Minibinder variants against a DUF952 domain-containing protein

The target is a DUF952 domain-containing protein from Dikarya, or possibly one domain of it. Its site brings together residues near both ends of the chain and a short stretch where a strand runs into a helix.

Target sequence: MTQSLPFYLYKLVPSTSPVREPLPERLPVSELDQESGFIHLSTALQVPNTLKYFFKDEPLVYVLRIESERVIDDIRWESPDAKICGPRPDEGLFPHLYNGLRLGKNEVESIAVWTNEAGWDKAISQAKPWLLY

The starting design, an 89-residue minibinder: NNANFDRPALFKFIKEFLLGQGFSKDEIAFFEKAFSQADKLLDKGKTADEIKAILLKKHPDASSREQYIIKLIARDIEREVKAARAAAQ

In silico complex, binder last:
């Protein structure tokens, strides 16, 4: 199903890479992002599944909210392996940020910290007013 | 002028999007009011950035979700104006 362009994009950061304010110009780059050559981001609609499948056992997560307009010119909408791409959000297409692996004070608009309480459903429900598309 | 895009279609798309995201009846009413104000400002030749600033100023007590609605209206207007300009060339 084709979706409109999101106003926000999200980076999920595991507790092993703590995010502290004030933000640096560049946060540490995960091994996955380094190997990929781009930063893996999610839309609000994609965050629940990303948590479920890739952050299942994390005790907490940092959720970095990014105004898409700050990065939109560097976003490609791609399958997870970047082999399929399209012009906009669609099923199976994720926002990949091709800006030289930079994410920090100039890109991040706000930060939330969510706790894993027998899964992510409680955190997502409580964050619903903030987890905007 | 750059404001000749299909405004009723944009209204419908944003409203359906907000409903799908679970915005309340009162928040949808706010969207309808803000879009009407934006539509009048477009008729006066205002840019998307000017509309955003004017509407934020007109609603100083707007919640963060209502401010998001204003910003979304302005951004989608800008995209429609750019698309209309590109199609005219």
């Amino acid at each position: 199903m084709t979706q409109s362009l999101p106003f926000y994009l999200y980076k999920l950061v595991p507790s092993t890479s703590p995010v502290r304010e004030p933000l640096p110009e560049r946060l540490p780059v995960s091994e996955l992002d380094q190997e990929s050559g781009f930063i893996h981001l999610s839309t609000a609609l994609q965050v629940p599944n990303t948590l479920k499948y890739f952050f299942k056992d994390e005790p907490l997560v940092y959720v970095l909210r990014i105004e898409s307009e700050r990065v939109i010119d560097d976003i490609r909408w791609e399958s997870p392996d970047a082999k399929i791409c399209g012009p906009r959000p669609d099923e199976g297409l994720f926002p990949h940020l091709y800006n030289g692996l930079r994410l920090g004070k100039n890109e991040v608009e706000s930060i939330a910290v969510w706790t894993n309480e027998a899964g992510w459903d409680k955190a997502i429900s409580q964050a619903k007013p903030w987890l905007l598309y | 002028n750059n404001a000749n895009f299909d405004r009723p279609a944009l209204f419908k798309f944003i409203k359906e999007f907000l409903l799908g995201q679970g915005f309340s009846k009162d928040e949808i009413a706010f969207f309808e009011k803000a879009f009407s104000q934006a539509d009048k400002l477009l008729d006066k030749g205002k840019t998307a950035d000017e509309i955003k600033a004017i509407l934020l100023k007109k609603h100083p007590d707007a919640s963060s979700r209502e401010q998001y609605i204003i910003k979304l209206i302005a951004r989608d207007i800008e995209r429609e104006v750019k698309a209309a300009r590109a199609a005219a060339q």

All structures here are computed, and the effect of each change is inferred from how a model rates the predicted interface, with nothing measured. Each variant is made from the incumbent, the best design so far, and compared with it. Changes carry forward only when a variant becomes the incumbent.

The first variant is Tyr68→Phe, in the binder's fourth helix. The starting design cannot be placed reliably on the target, so none of its residues has known partners. The change is predicted to be harmful. The variant's placement is also uncertain, leaving no contact to explain why the tyrosine hydroxyl might matter.

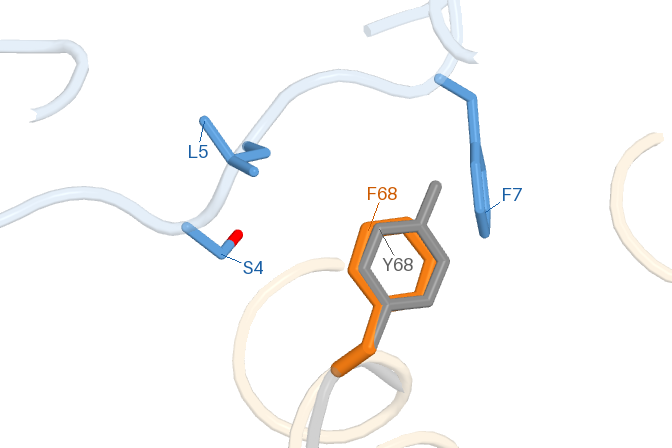
Tyr68→Phe near target Ser4, Leu5 and Phe7, with the old binder laid onto the new pose, the old side chain gray, the new one orange and target residues blue. Throughout, dashed lines are the polar contacts of just the one model drawn; a bond that most other predictions lack is treated as absent in the text.

Tyr68→Met replaces the same aromatic ring with a flexible, nonpolar chain. This is also predicted to be harmful. A preference for tyrosine would fit both results, though there is no dependable structure to show why.

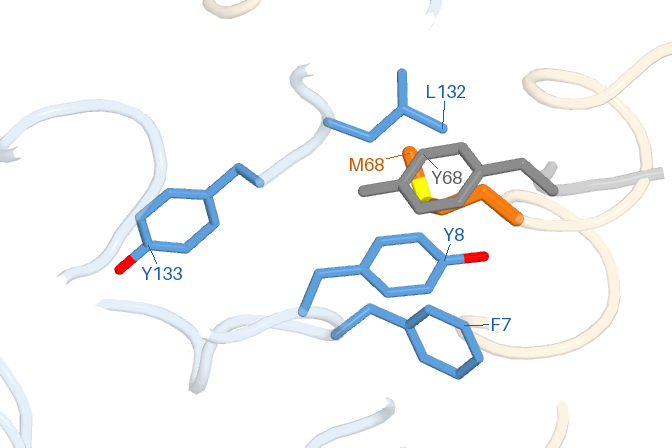
Tyr68→Met with target Phe7, Tyr8, Leu132 and Tyr133.

Gln21→Phe exchanges a polar amide in the binder's first helix for an aromatic ring. The change is predicted to be harmless, but brings no gain. The binding mode remains unresolved, and the starting design stays the incumbent.

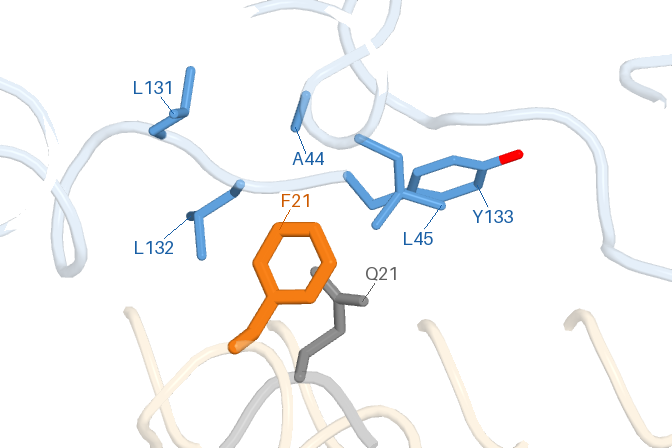
Gln21→Phe with target Leu131, Leu132 and Tyr133.

Arg75→Met removes a positive charge from the binder's fourth helix while keeping a long side chain. The prediction is that this is harmful. Methionine lacks arginine's hydrogen-bond donors, but no particular lost contact can be identified.

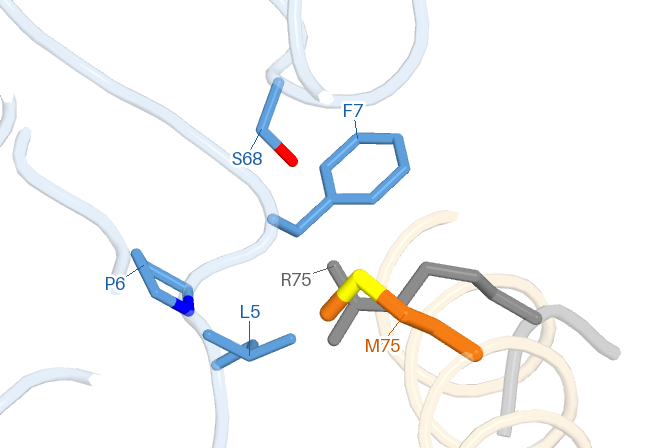
Arg75→Met with target Leu5, Pro6, Phe7 and Ser68.

Asp39→Glu/Tyr68→Leu lengthens an acidic side chain in the binder's second helix and puts a branched aliphatic one in the fourth. The pair is predicted to be harmful. The model still finds no convincing placement, and the two effects cannot be separated.

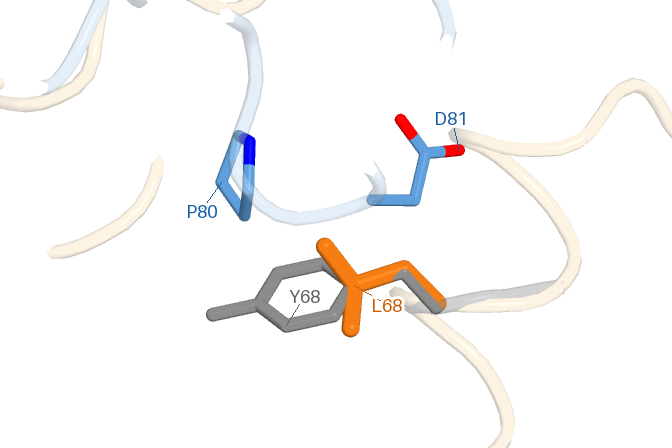
Tyr68→Leu near target Pro80 and Asp81, with the old binder laid onto the new pose.

Phe17→Gly/Gln21→Ile alters two residues about a turn apart in the binder's first helix. Together they are predicted to be harmful. Glycine tends to destabilize helices, which may contribute, although no trustworthy contacts are available to explain the result.

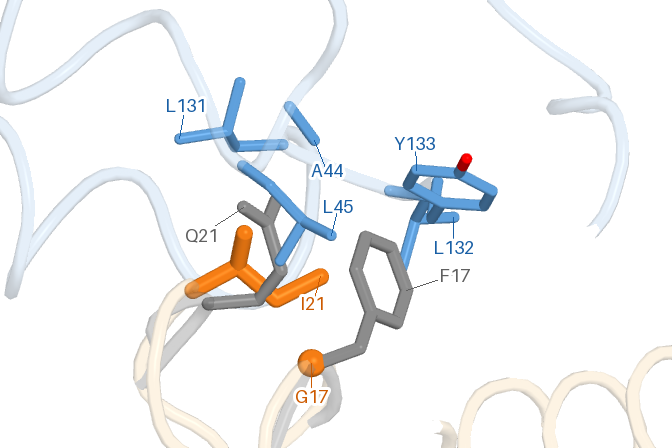
Phe17→Gly/Gln21→Ile near target Leu131, Leu132 and Tyr133, with the old binder laid onto the new pose.

Tyr68→Ile/Arg75→Met makes two positions on one face of the binder's fourth helix nonpolar. The combination is predicted to be harmful, and the complex is again poorly defined. Since Arg75→Met is unfavorable alone, this says little about the isoleucine.

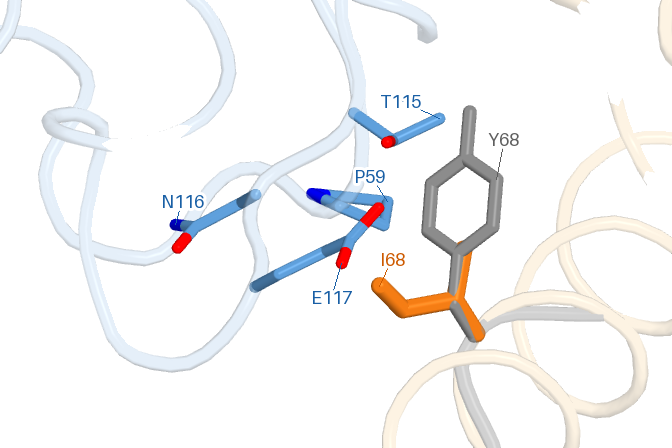
Tyr68→Ile near target Pro59, Thr115, Asn116 and Glu117, with the old binder laid onto the new pose.

Glu78→Lys reverses a charge farther along the binder's fourth helix. It is predicted to be helpful, and this variant becomes the incumbent. The binder now has a credible placement, with Lys78 just grazing target Glu69. The contact is marginal, so the benefit may come from replacing a negative charge with a positive one near an acidic target residue.

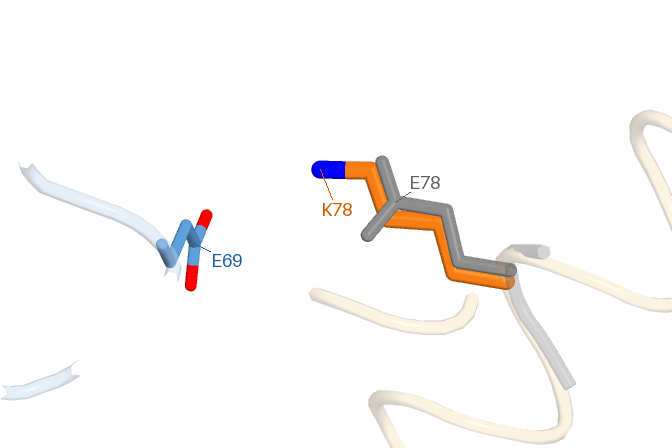
Glu78→Lys with target Glu69.

Phe23→Arg/Tyr68→Phe changes two binder residues that rest against target Leu132. Phe23 lies in the loop after the first helix, while Tyr68 also meets target Phe7 and Tyr8. The pair is predicted to be very harmful, and the binder loses its defined position. A charge beside a leucine is a plausible cause, but Tyr68→Phe is unfavorable in the starting design and may share the blame.

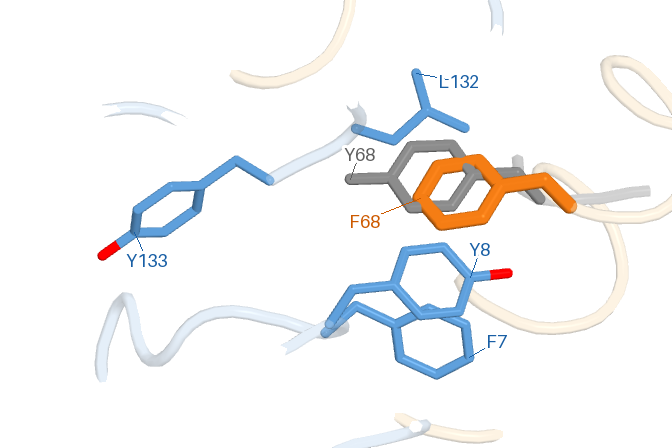
Tyr68→Phe with target Phe7, Tyr8, Leu132 and Tyr133.

Arg75→Val replaces a binder arginine that hydrogen-bonds to the backbone of target Leu5 and Pro6 and lies against target Phe7. The change is predicted to be very harmful. No reliable complex remains. Valine is probably too short to supply either the hydrogen bonds or comparable packing, and its branching close to the backbone suits helices poorly.

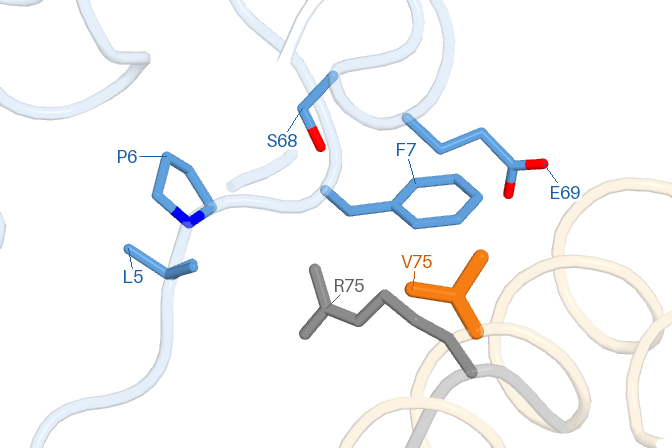
Arg75→Val with target Leu5, Pro6, Phe7, Ser68 and Glu69.

Phe17→Tyr adds a hydroxyl to a binder ring that sits against target Tyr133. This is predicted to be harmful. The new ring touches the same residue, so the contacts do not explain the loss, though extra bulk or polarity may be unwelcome here.

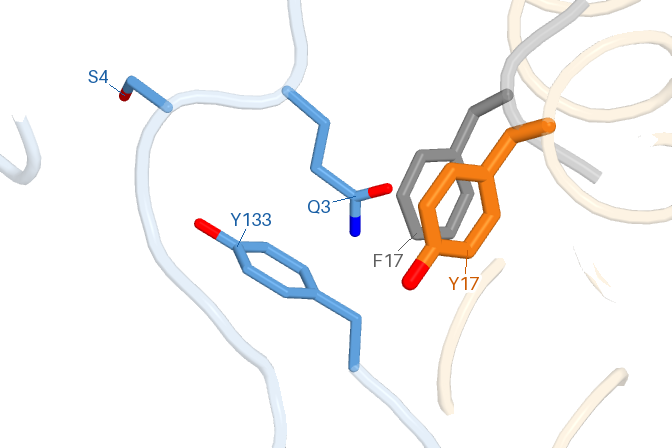
Phe17→Tyr with target Gln3, Ser4 and Tyr133.

Phe17→Leu trades that same ring against target Tyr133 for a smaller nonpolar side chain. The change is predicted to be very helpful, and it joins Lys78 in the new incumbent. Leu17 itself only brushes Tyr133, but binder Gln21 now packs against that target residue and hydrogen-bonds to its backbone, while binder Leu72 gains contact with target Phe7. Leucine probably leaves room for its neighbors to settle onto the target, which the two aromatic rings may prevent.

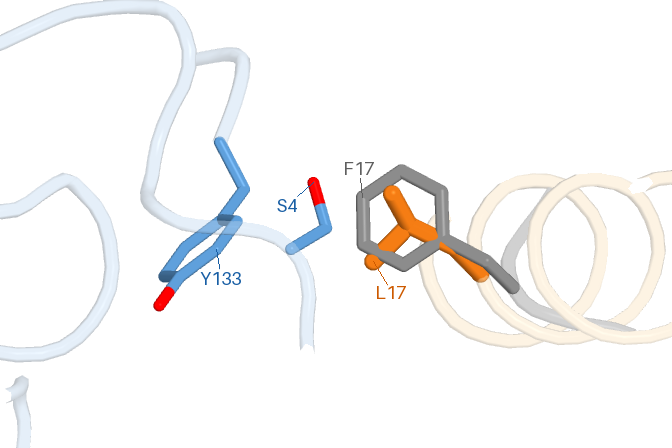
Phe17→Leu with target Ser4 and Tyr133.

Lys71→Phe/Asp76→Thr removes two charges from the binder's fourth helix. Lys71 lies along target Phe7 and forms a salt bridge with target Glu67, whereas Asp76 has no consistent partner on the target. The pair is predicted to be very harmful, and the placement becomes uncertain. Loss of the salt bridge is a likely contributor, but this variant does not isolate it.

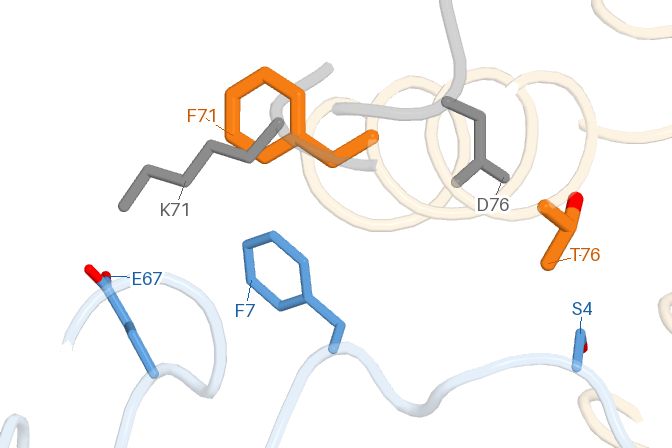
Lys71→Phe/Asp76→Thr with target Ser4, Phe7 and Glu67.

Phe23→Ile puts a branched side chain in place of the binder's loop ring, which leans on target Leu132. It is predicted to be very harmful. Ile23 makes no lasting contact with the target, and binder Arg65 meets Leu132 instead. Hydrophobicity alone seems insufficient here, and the ring's reach or flat shape may be needed.

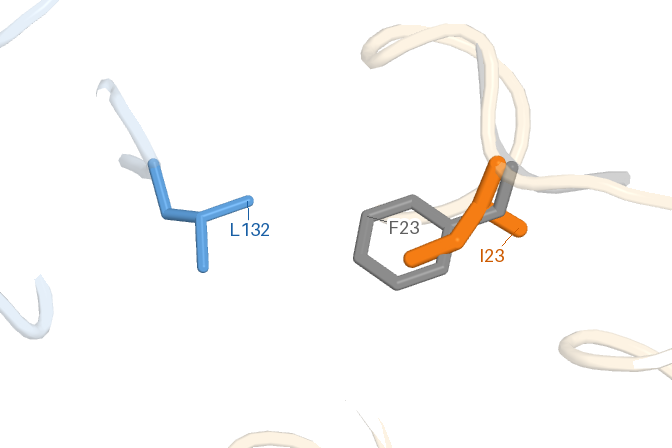
Phe23→Ile with target Leu132.

Phe23→Tyr keeps the ring that contacts target Leu132 and adds a hydroxyl at its tip. This too is predicted to be very harmful, leaving the binder without a clear placement. The ring may occupy a snug nonpolar space with no room or partner for a hydroxyl, which would also fit the isoleucine and arginine results.

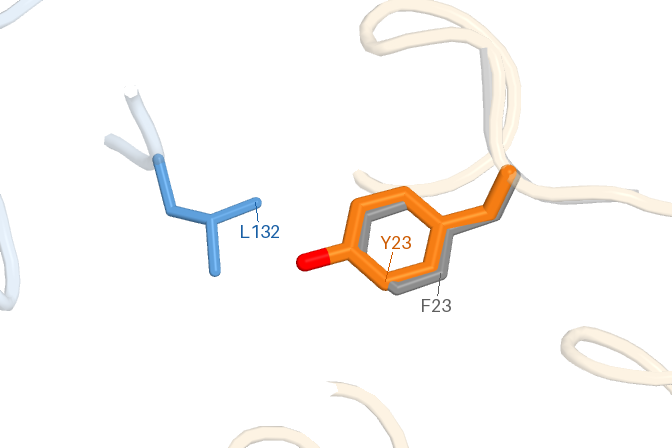
Phe23→Tyr near target Leu132, with the variant laid onto the earlier design's pose.

Lys71→Leu replaces the binder lysine that touches target Phe7 and pairs with target Glu67. The model predicts it to be very harmful. Leu71 still meets Phe7, but the salt bridge is gone, and binder Leu72 loses its own contact with that ring. The charge pair may help hold this part of the helix against the target.

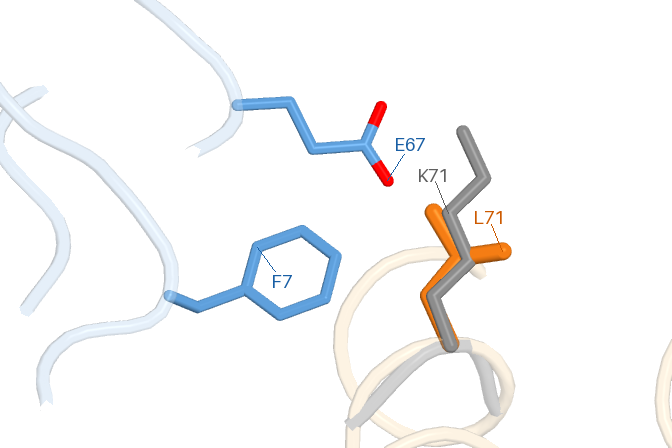
Lys71→Leu with target Phe7 and Glu67.

Leu72→Arg/Arg75→Phe changes two binder residues that touch target Phe7, with Arg75 also bonding to the backbone of target Leu5 and Pro6. The pair is predicted to be helpful, and both changes enter the incumbent. Arg72 keeps the Phe7 contact and hydrogen-bonds to the backbone of target Leu5 and Tyr133, linking the two ends of the target chain. Phe75 covers target Leu5, Pro6, Phe7 and Glu69. Binder Lys78 now forms a salt bridge with Glu69, although binder Asp49 also brings a like charge near it. The changes may complement each other, with one taking over backbone bonding as the other broadens the packing, but neither can be credited alone.

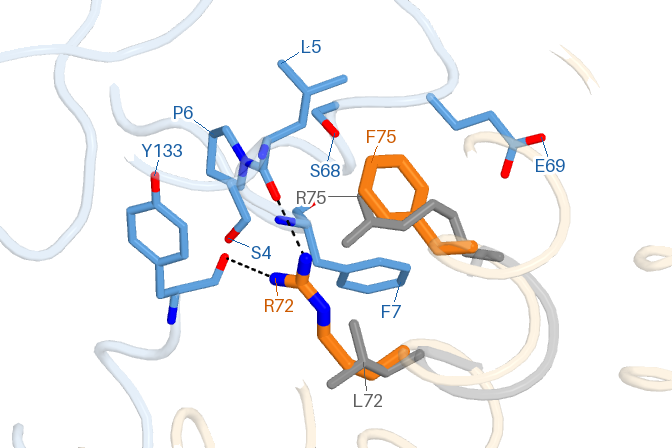
Leu72→Arg/Arg75→Phe with target Leu5, Pro6, Phe7, Glu69 and Tyr133.

Tyr68→Phe/Phe75→Arg removes the hydroxyl from the binder ring against target Phe7, Tyr8 and Leu132, and restores arginine in place of the ring over target Leu5, Pro6, Phe7 and Glu69. The combination is predicted to be harmful. Phe68 keeps the same partners. Arg75 regains its backbone bonds, packs against target Phe7 and Glu69, and hydrogen-bonds to target Ser68. Glu69 now forms salt bridges with binder Arg75 and Arg79 in place of Lys78, and is no longer close to binder Asp49. These apparently favorable contacts do not explain the outcome, and either change could be responsible.

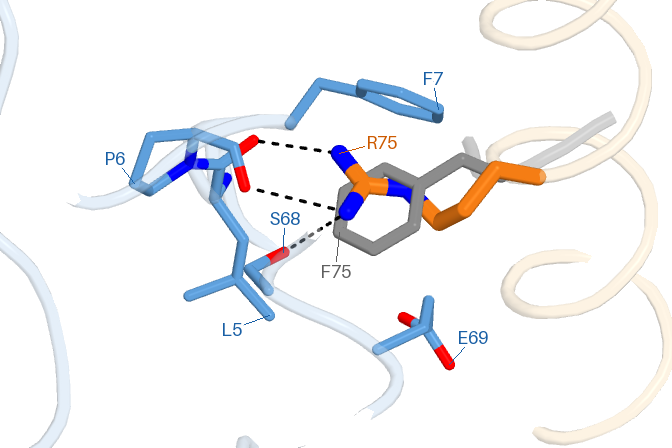
Phe75→Arg with target Leu5, Pro6, Phe7, Ser68 and Glu69.

Arg79→Asn shortens and neutralizes a side chain in the binder's fourth helix that rests on target Leu5. The change is predicted to be harmless, with no clear gain, so the incumbent keeps arginine. Asn79 still touches Leu5, suggesting that this contact needs neither length nor charge.

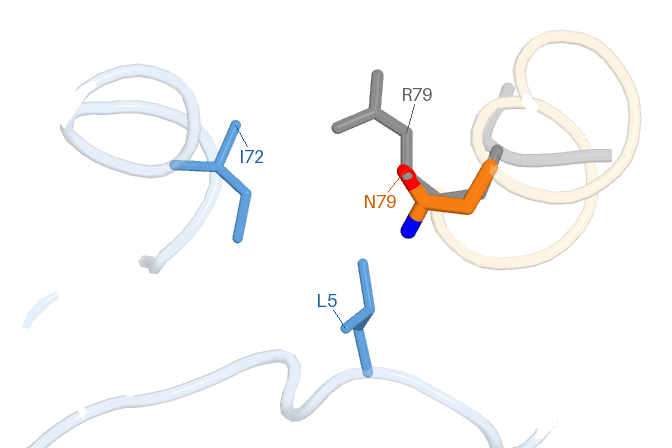
Arg79→Asn with target Leu5 and Ile72.

The best design overall carries Phe17→Leu/Leu72→Arg/Arg75→Phe/Glu78→Lys. Relative to the start, these changes together are predicted to be very helpful, and the interface is modelled with confidence.

Its sequence: NNANFDRPALFKFIKELLLGQGFSKDEIAFFEKAFSQADKLLDKGKTADEIKAILLKKHPDASSREQYIIKRIAFDIKREVKAARAAAQ

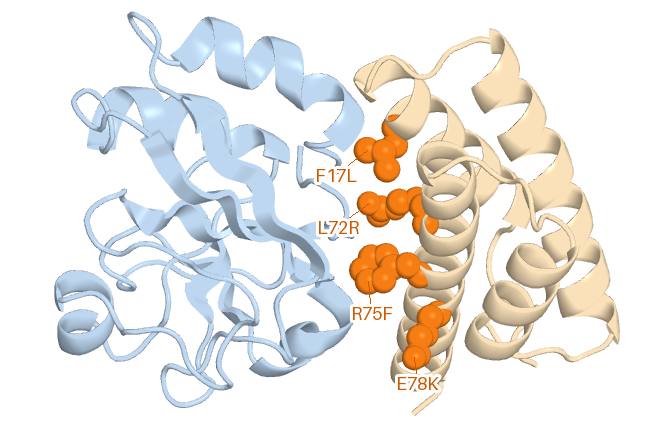
The whole final complex, with the target pale blue, the binder pale orange and the side chains that differ from the start as orange spheres.

The predictions favor a binder that engages both ends of the target chain. Its fourth helix gathers Tyr68, Lys71, Arg72 and Phe75 around target Phe7, with the last two favored as a pair, arginine for backbone hydrogen bonds and phenylalanine for broad packing. At the other end of the target, binder Phe23 covers Leu132, while a medium-sized nonpolar residue at binder position 17 appears to let Gln21 reach the backbone of target Tyr133. Binder Phe13 and Arg65 add contacts with target Ser4 and Pro129, respectively, but their importance is untested.

Lysine is favored at binder positions 71 and 78, probably because of the target's acidic Glu67 and Glu69, although the Lys71 salt bridge is not seen in the final model. Binder position 79 accepts arginine or asparagine. On the binder, the predictions argue against replacing Phe23 or Tyr68, placing an aromatic ring at 17, making 71 nonpolar, keeping glutamate at 78, or swapping Arg75 for valine or methionine alone.